User: What surface of the target does this minibinder cover?

Advisor: It covers a mostly helical patch on a YpoC family protein, where aromatic side chains lie among polar and charged ones. The binder meets it mainly with its first and third helices. Every structure and binding change here comes from computer prediction, not from experiment.

User: These are the starting sequences.

Target: MQLTIREGFKISPFYESDTVEIKAEQSYGERLRSVCFYYDITKECYPWKEPEAYLPPLFSVWKEAEKELMPLFRSRKTMQVTSNMIRMTALCIDALFWMNKKELIELNDLATQTDSLALKPANIKERLMFILTKPNSYHSFTQLRMLMQEIEKCYARSKLIQRK

Binder: VPEEQRADFNAGNVLFRAAMAVMRSGTGDTSRESARRAVEAVVAAYRGVTDDDVERLVDQVQYFAEDYYAEQ

Predicted starting complex, target first:
Amino acid sequence: MQLTIREGFKISPFYESDTVEIKAEQSYGERLRSVCFYYDITKECYPWKEPEAYLPPLFSVWKEAEKELMPLFRSRKTMQVTSNMIRMTALCIDALFWMNKKELIELNDLATQTDSLALKPANIKERLMFILTKPNSYHSFTQLRMLMQEIEKCYARSKLIQRK
Amino acid sequence: VPEEQRADFNAGNVLFRAAMAVMRSGTGDTSRESARRAVEAVVAAYRGVTDDDVERLVDQVQYFAEDYYAEQ
Repeated sequence: MQLTIREGFKISPFYESDTVEIKAEQSYGERLRSVCFYYDITKECYPWKEPEAYLPPLFSVWKEAEKELMPLFRSRKTMQVTSNMIRMTALCIDALFWMNKKELIELNDLATQTDSLALKPANIKERLMFILTKPNSYHSFTQLRMLMQEIEKCYARSKLIQRK
Repeated sequence: VPEEQRADFNAGNVLFRAAMAVMRSGTGDTSRESARRAVEAVVAAYRGVTDDDVERLVDQVQYFAEDYYAEQ
């Protein structure tokens, strides 16, 4: 089926065309793995309203992708990693926004948007922009791994505070 | 940097800053000693950095330097 990419999401490196072909039936995890910002674009559901339901499986999706990317980087087959790195960076951005219970409406000025979030890794602006500039770099993979760990820990702490 | 002005240690950001310093240097030096200098220069601004933290960061920065300069 075709997904229409509205102007707010038609931003390199994520989308350059007005439409993309996607599979008609996919699970939550399969969507996260294959379609950048699927829920932000379609609003099929609202993960930012219920992060406790959507973030744990998101972190599992990342861990599976990490296992696939690791041997490619270790063997320096870095030309094969770019699409997966871009998709996993979109997943990281979703995790960051949904952890803050905030909808990602558009990708314009993403560096400023992420830097304004209440819950975020240190220096998210520069670290994230480097990954998007050099997605096939081993350093970008290392940074993405560390960002995902920091987000998961930050989320776990935020849940503990909010329980009271 | 005075102790009370030091930020709390964040391994991910320290690694990022040290790797950027290596890239900015342009020297082509991929030695462990060069990676150590880059890490040590950055960690001076942070508190709570252990010797084990430094060694892990040096390994990661050296790997970055090797990867980065192999592409030049």

What does the binder edit A11G+L15M do?

Advisor: Predicted binding is reduced. In helix 1, M15 rests against the target's H139, T142 and M146, which L15 only grazes, while position 11 stays marginal to M146. The closer contact does not explain the loss, though glycine may destabilize the helix. The starting design remains the current lead.

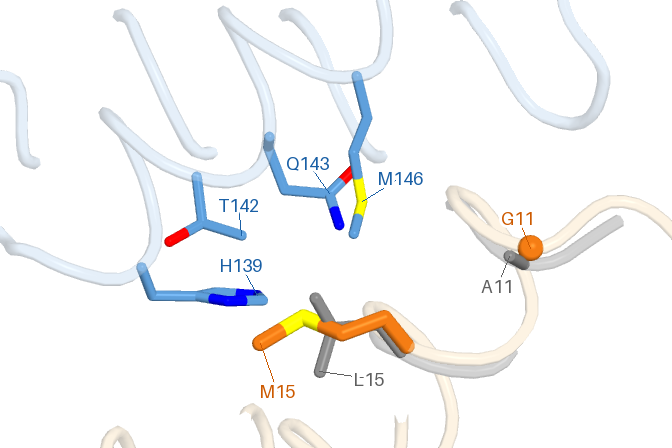
A11G+L15M near target H139, T142, Q143 and M146, with old side chains gray, new ones orange and target residues blue. Dashes in these pictures mark polar contacts in a single prediction; only those that persist from model to model count as bonds in the text.

User: What about F16P+Y63V?

Advisor: Predicted binding is much weaker, with no reliable placement of the binder. In the current lead, F16 lies against the target's E126, R127, F130 and Q143, and Y63 in helix 3 meets Y138. Both rings are removed, and proline probably disrupts helix 1 as well.

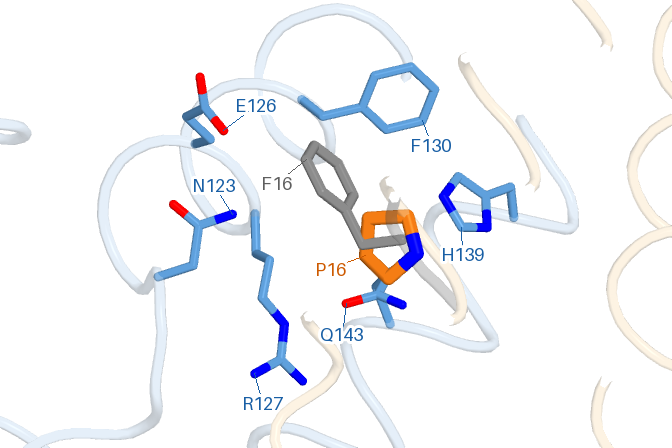
F16P laid onto the earlier pose, with target N123, E126, R127, F130, H139 and Q143.

User: And V14A+Q60E?

Advisor: Predicted binding is improved, making this the current lead. Position 14 has no consistent target contact either way. E60 brushes the target's Y138 and T142, whereas Q60 brushes only T142, and the binder's A19 eases away from H139. These small shifts offer no clear explanation, though alanine generally suits a helix better than valine.

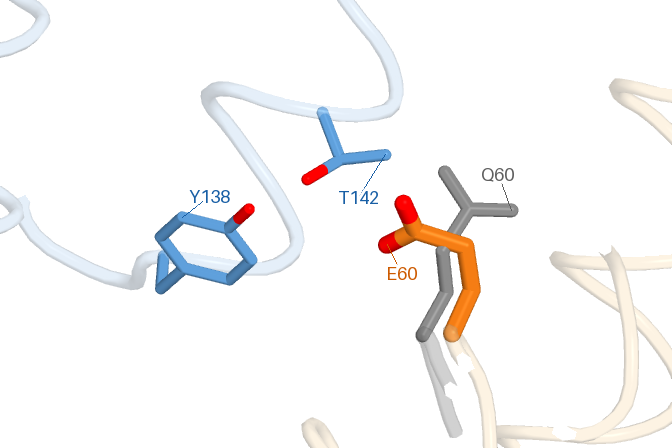
Q60E beside target Y138 and T142.

User: How does N10D+E60D fare?

Advisor: It is computed to be very unfavorable. The binder's loop residue 10 loses its contact with the target's A122. The shorter D60 hydrogen-bonds to Y138 and T142, but the binder sits in a different pose, so these bonds are not simply additions to the old interface.

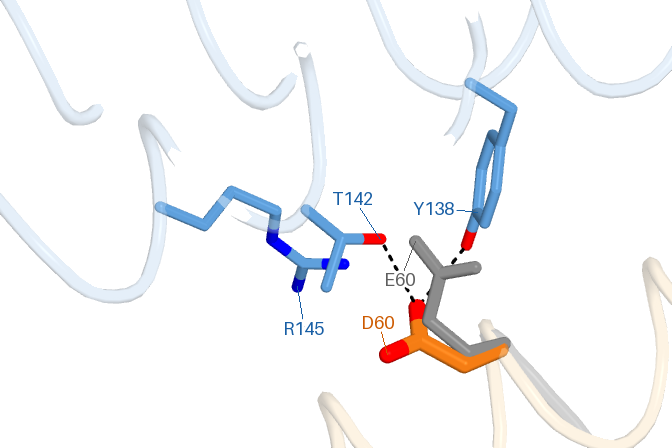
E60D with the old binder laid onto the new pose, beside target Y138, T142 and R145.

User: What happens with F16R+Y63S?

Advisor: Predicted binding falls sharply, and the binder's position becomes uncertain. Arginine would bring positive charge beside the target's R127, while serine offers little surface to Y138. Either could contribute.

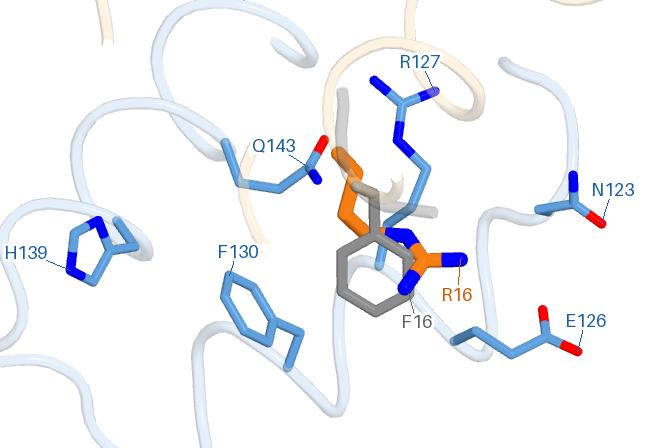
F16R with target N123, E126, R127, F130, H139 and Q143.

User: What about A19M+F64L?

Advisor: Predicted binding is stronger, and this variant becomes the current lead. The binder's M19 reaches firmly to the target's H139, which alanine only skims. L64 keeps the H139 contact of F64 and adds Y138 and T142. Elsewhere, the binder's F16 gains H139 and D67 gains Y138. Fuller nonpolar coverage of these target rings may be the reason, though neither edit can be credited alone.

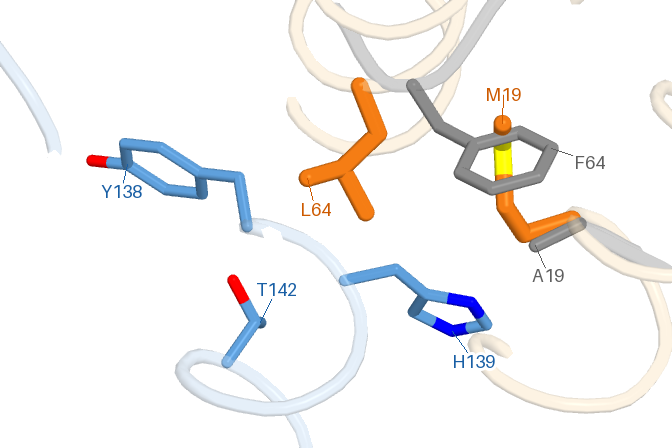
A19M+F64L against target Y138, H139 and T142.

User: And F16L+D67L?

Advisor: Predicted binding is greatly reduced, and no dependable pose emerges. Leucine keeps position 16 hydrophobic but lacks the flat ring that spans the target from E126 to Q143. The other edit removes the charge behind the binder's salt bridge from D67 to the target's R76, so the cause remains ambiguous.

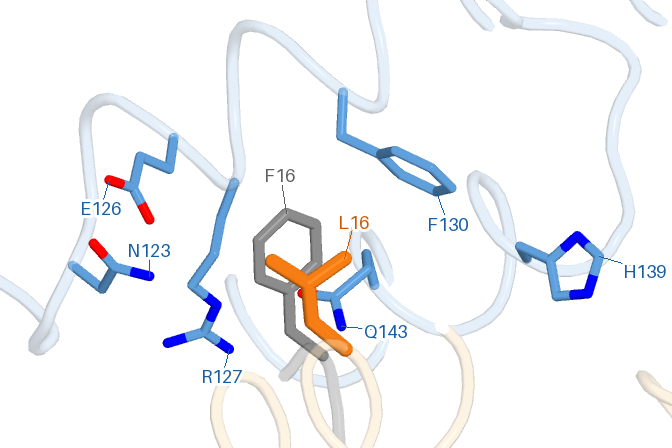
F16L with target N123, E126, R127, F130, H139 and Q143.

User: How about G12E+F16W?

Advisor: This pair is computed to be highly unfavorable, leaving the binding mode unresolved. The binder's G12 comes close enough to hydrogen-bond through its backbone to the target's Q143. A side chain there, or a larger ring at 16, may crowd that approach.

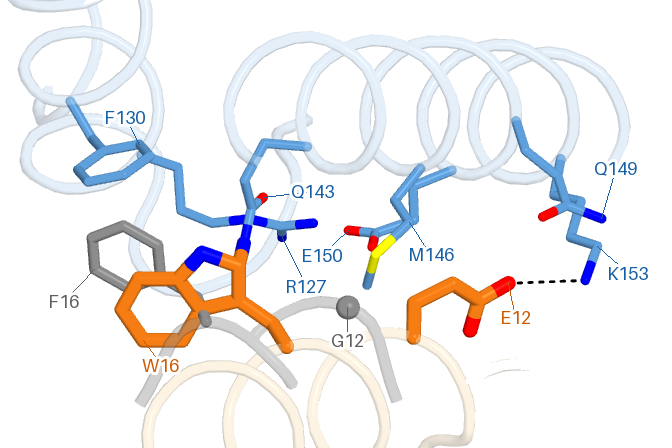
G12E+F16W with target R127, F130, Q143, M146, Q149, E150 and K153.

User: What does F16G+Y63F do?

Advisor: Predicted binding is far weaker, with no trustworthy arrangement of the complex. F63 retains a ring that could meet the target's Y138, whereas G16 loses the whole side chain that lies against R127 and F130. The glycine is the likelier cause, by inference.

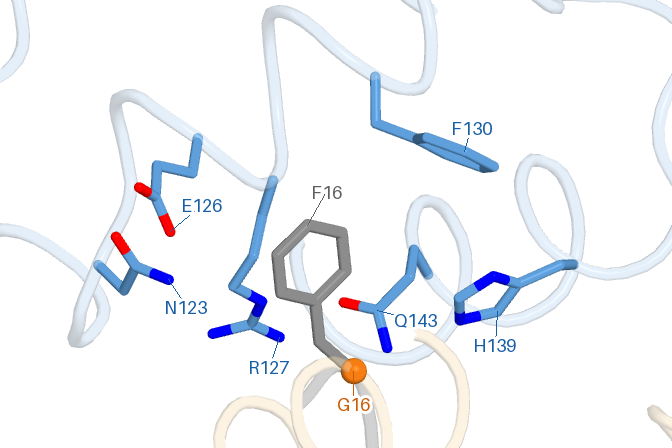
F16G laid onto the earlier pose, with target N123, E126, R127, F130, H139 and Q143.

User: And Y63L+L64F?

Advisor: Predicted binding is improved, so this is now the current lead. L63 touches the target's H139 as well as Y138. The restored F64 keeps H139 and trades Y138 and T142 for F130. The binder's M19 gains F130 and Q143, and N13 gains A122, although N10 lets go of A122, F16 of H139 and M23 of F130. Leucine and phenylalanine may divide the target's rings between them more effectively, which would make the best residue at 64 depend on its neighbors.

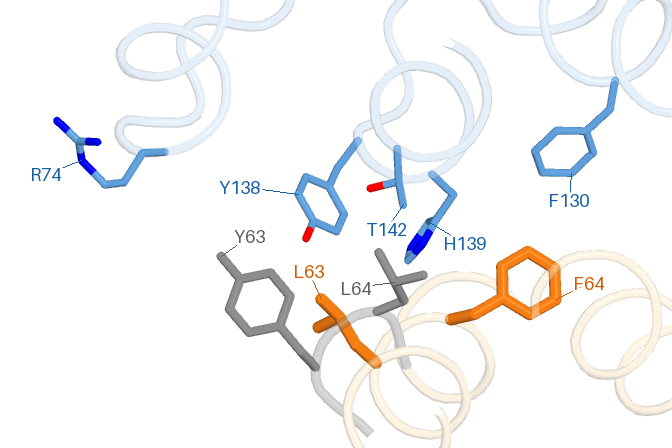
Y63L+L64F with target R74, F130, Y138, H139 and T142.

User: What about N13D+F64L?

Advisor: Predicted binding is weaker. D13 keeps the hydrogen bond to the target's N123 but loses A122. L64 returns to Y138, H139 and T142, leaving F130. The binder's M19 loses F130 and Q143, and E60 loses the hydrogen bond it makes to Y138 in the current lead. Much of the previous rearrangement is undone, which may account for the decline.

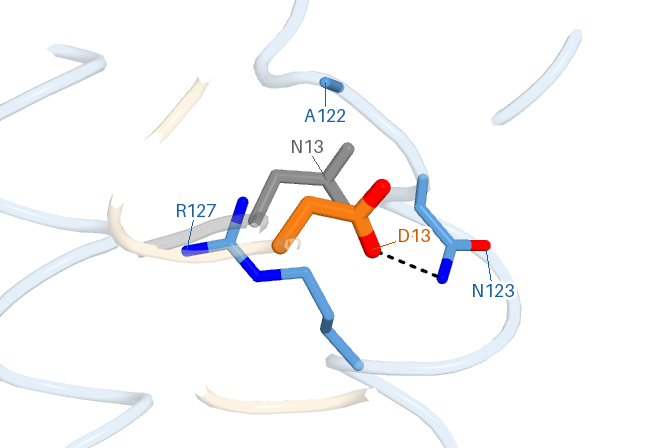
N13D beside target A122, N123 and R127.

User: How does N13F+F64Y turn out?

Advisor: It is computed to be strongly unfavorable, and the binder has no well-defined pose. Phenylalanine cannot supply N13's side-chain hydrogen bond to the target's N123. Tyrosine adds a hydroxyl where F64 fits against F130 and H139, perhaps without room or a partner for it.

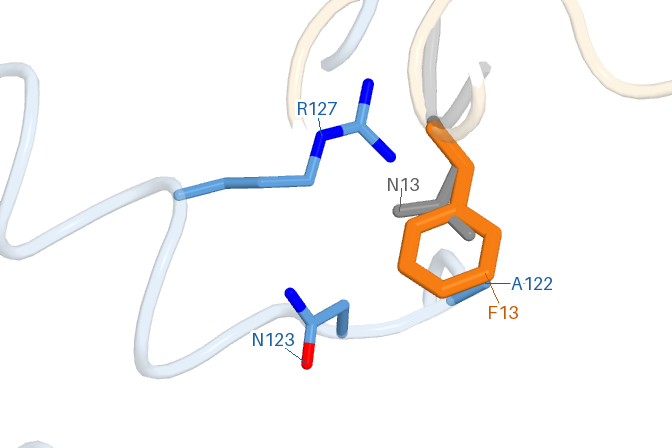
N13F beside target A122, N123 and R127.

User: And E60H+D67Y?

Advisor: Predicted binding is much reduced. In the current lead, E60 hydrogen-bonds to the target's Y138 and D67 to H139. Both bonds disappear: H60 only skims the surface, and Y67 merely leans on H139. The binder's F64 also loses F130, and M19 loses Q143. Rings seem poor substitutes for this pair of acids.

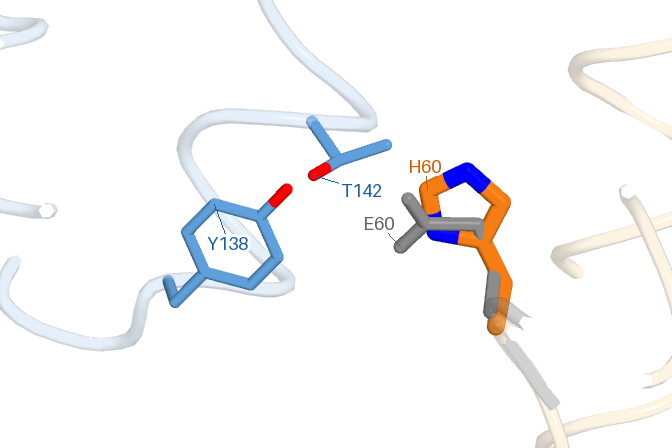
E60H beside target Y138 and T142.

User: What happens with N10Y+G12H?

Advisor: Predicted binding drops steeply, and no convincing complex forms. The binder's N10 only grazes the target's A122 and E150, so it has little contact to lose. Histidine at 12 may obstruct the backbone's approach to Q143, although the bulky Y10 could also interfere.

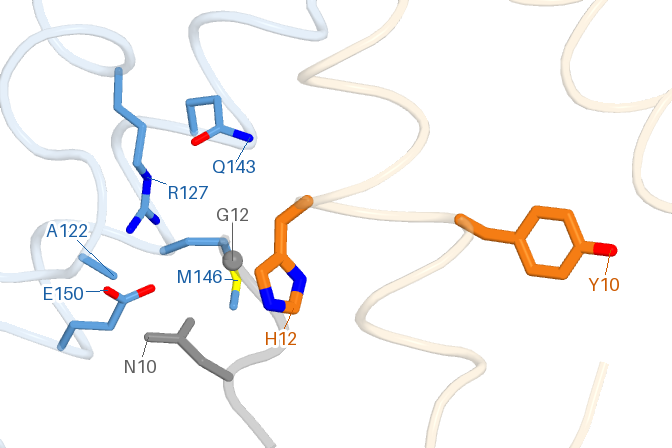
N10Y+G12H with target A122, R127, Q143, M146 and E150.

User: What about M19L+F64G?

Advisor: Predicted binding is much weaker. L19 retains the target's H139 but misses F130 and Q143, and G64 makes no lasting contact. The binder's L63 also comes away from Y138 and H139, while D67 returns to R76. Shrinking both side chains probably hollows out the hydrophobic center of the interface.

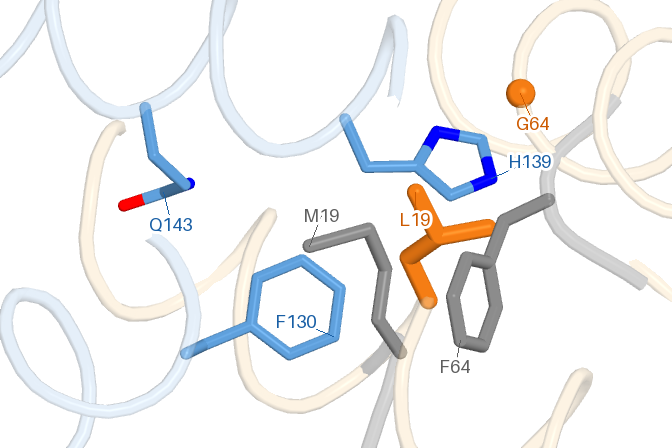
M19L+F64G with target F130, H139 and Q143.

User: And E60L+L63M?

Advisor: Predicted binding is essentially unchanged, and the current lead stays. M63 covers the target's Y138 and H139 as leucine does. L60 gives up the hydrogen bond to Y138 and makes only glancing contacts, and the binder's M19 loses H139. That hydrogen bond therefore seems dispensable, at least alongside M63.

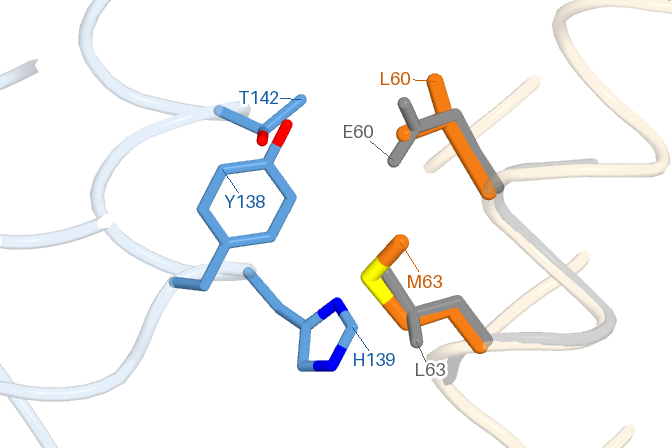
E60L+L63M with target Y138, H139 and T142.

User: How does F64M+D67E fare?

Advisor: The pair is computed to be very unfavorable. M64 touches the target's Y138, H139 and T142 but not F130. The longer E67 forms a salt bridge with R76 and contacts Y138 instead of hydrogen-bonding to H139. In helix 1, L15 loses M146, M19 loses Q143 and N13 loses A122, suggesting that changes on helix 3 can loosen both helices.

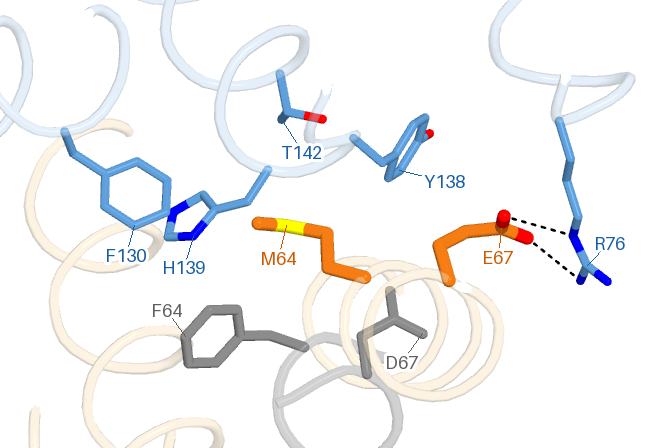
F64M+D67E with target R76, F130, Y138, H139 and T142.

User: What does F16N+L63M do?

Advisor: Predicted binding is greatly reduced. N16 retains only the target's R127, and M63 only Y138. The binder's M20 loses F130, M19 loses Q143 and E60 loses its hydrogen bond. Since M63 is tolerated alongside L60, replacing the broad ring at 16 with a small polar group is the more probable cause.

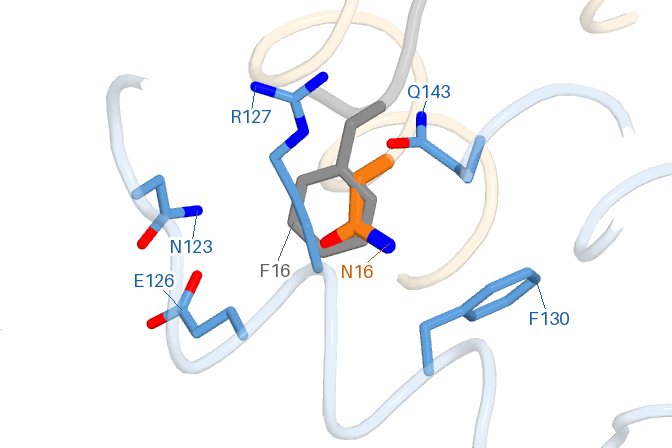
F16N with target N123, E126, R127, F130 and Q143.

User: And L15R+F64W?

Advisor: Predicted binding is far weaker, and the binder cannot be placed with confidence. Arginine puts a charge where L15 meets the target's nonpolar M146, and tryptophan may be too large for the space beside F130 and H139.

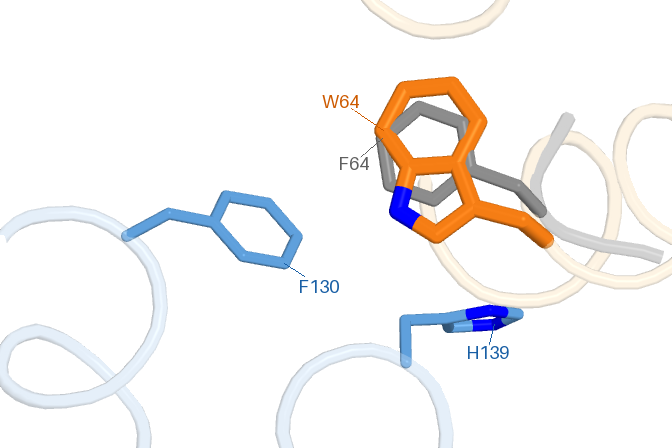
F64W laid onto the earlier pose, with target F130 and H139.

User: Which design is best overall?

Advisor: The current lead, which carries V14A+A19M+Q60E+Y63L, with position 64 back at its original phenylalanine. Its predicted binding is much stronger than the starting design's, and its interface is modelled with confidence.

Final binder: VPEEQRADFNAGNALFRAMMAVMRSGTGDTSRESARRAVEAVVAAYRGVTDDDVERLVDEVQLFAEDYYAEQ

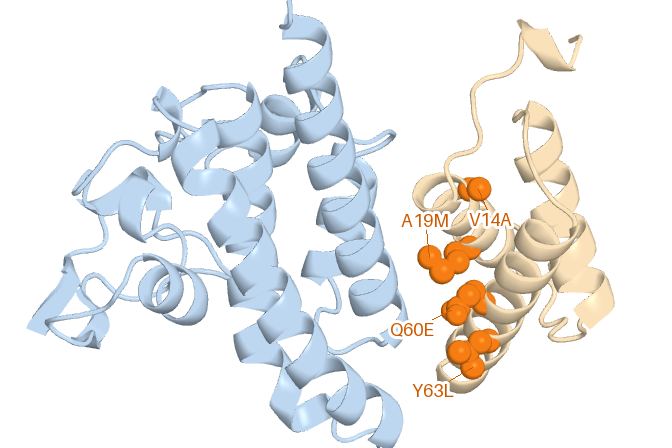
The whole final complex, with the target pale blue, the binder pale orange and side chains that differ from the start as orange spheres.

User: So what does this target want from a binder?

Advisor: The predictions favor a hydrophobic cluster over the target's F130, Y138 and H139, edged by polar contacts. Since the edits come in pairs, individual preferences are inferences.

On helix 1, they favor phenylalanine at 16, against the target's E126, R127, F130 and Q143; every variant replacing it has far weaker predicted binding. Methionine at 19 reaches F130, H139 and Q143, supported by M20 on F130 and L15 on M146. Glycine at 12 lets the backbone bond to Q143, and asparagine at 13 bonds to N123.

On helix 3, they favor leucine or perhaps methionine at 63, over the target's Y138 and H139, paired with phenylalanine at 64, against F130 and H139. Aspartate at 67 hydrogen-bonds to H139, and E71 forms a salt bridge with K134, though no variant tests the latter. Glutamate at 60 bonds to Y138 but appears replaceable by leucine.

The predictions argue against bulk at 12 or 13, replacing F16 or D67, and glycine or larger rings at 64. They also caution against chasing single contacts, since a new hydrogen bond or salt bridge can accompany a poorer computed fit overall.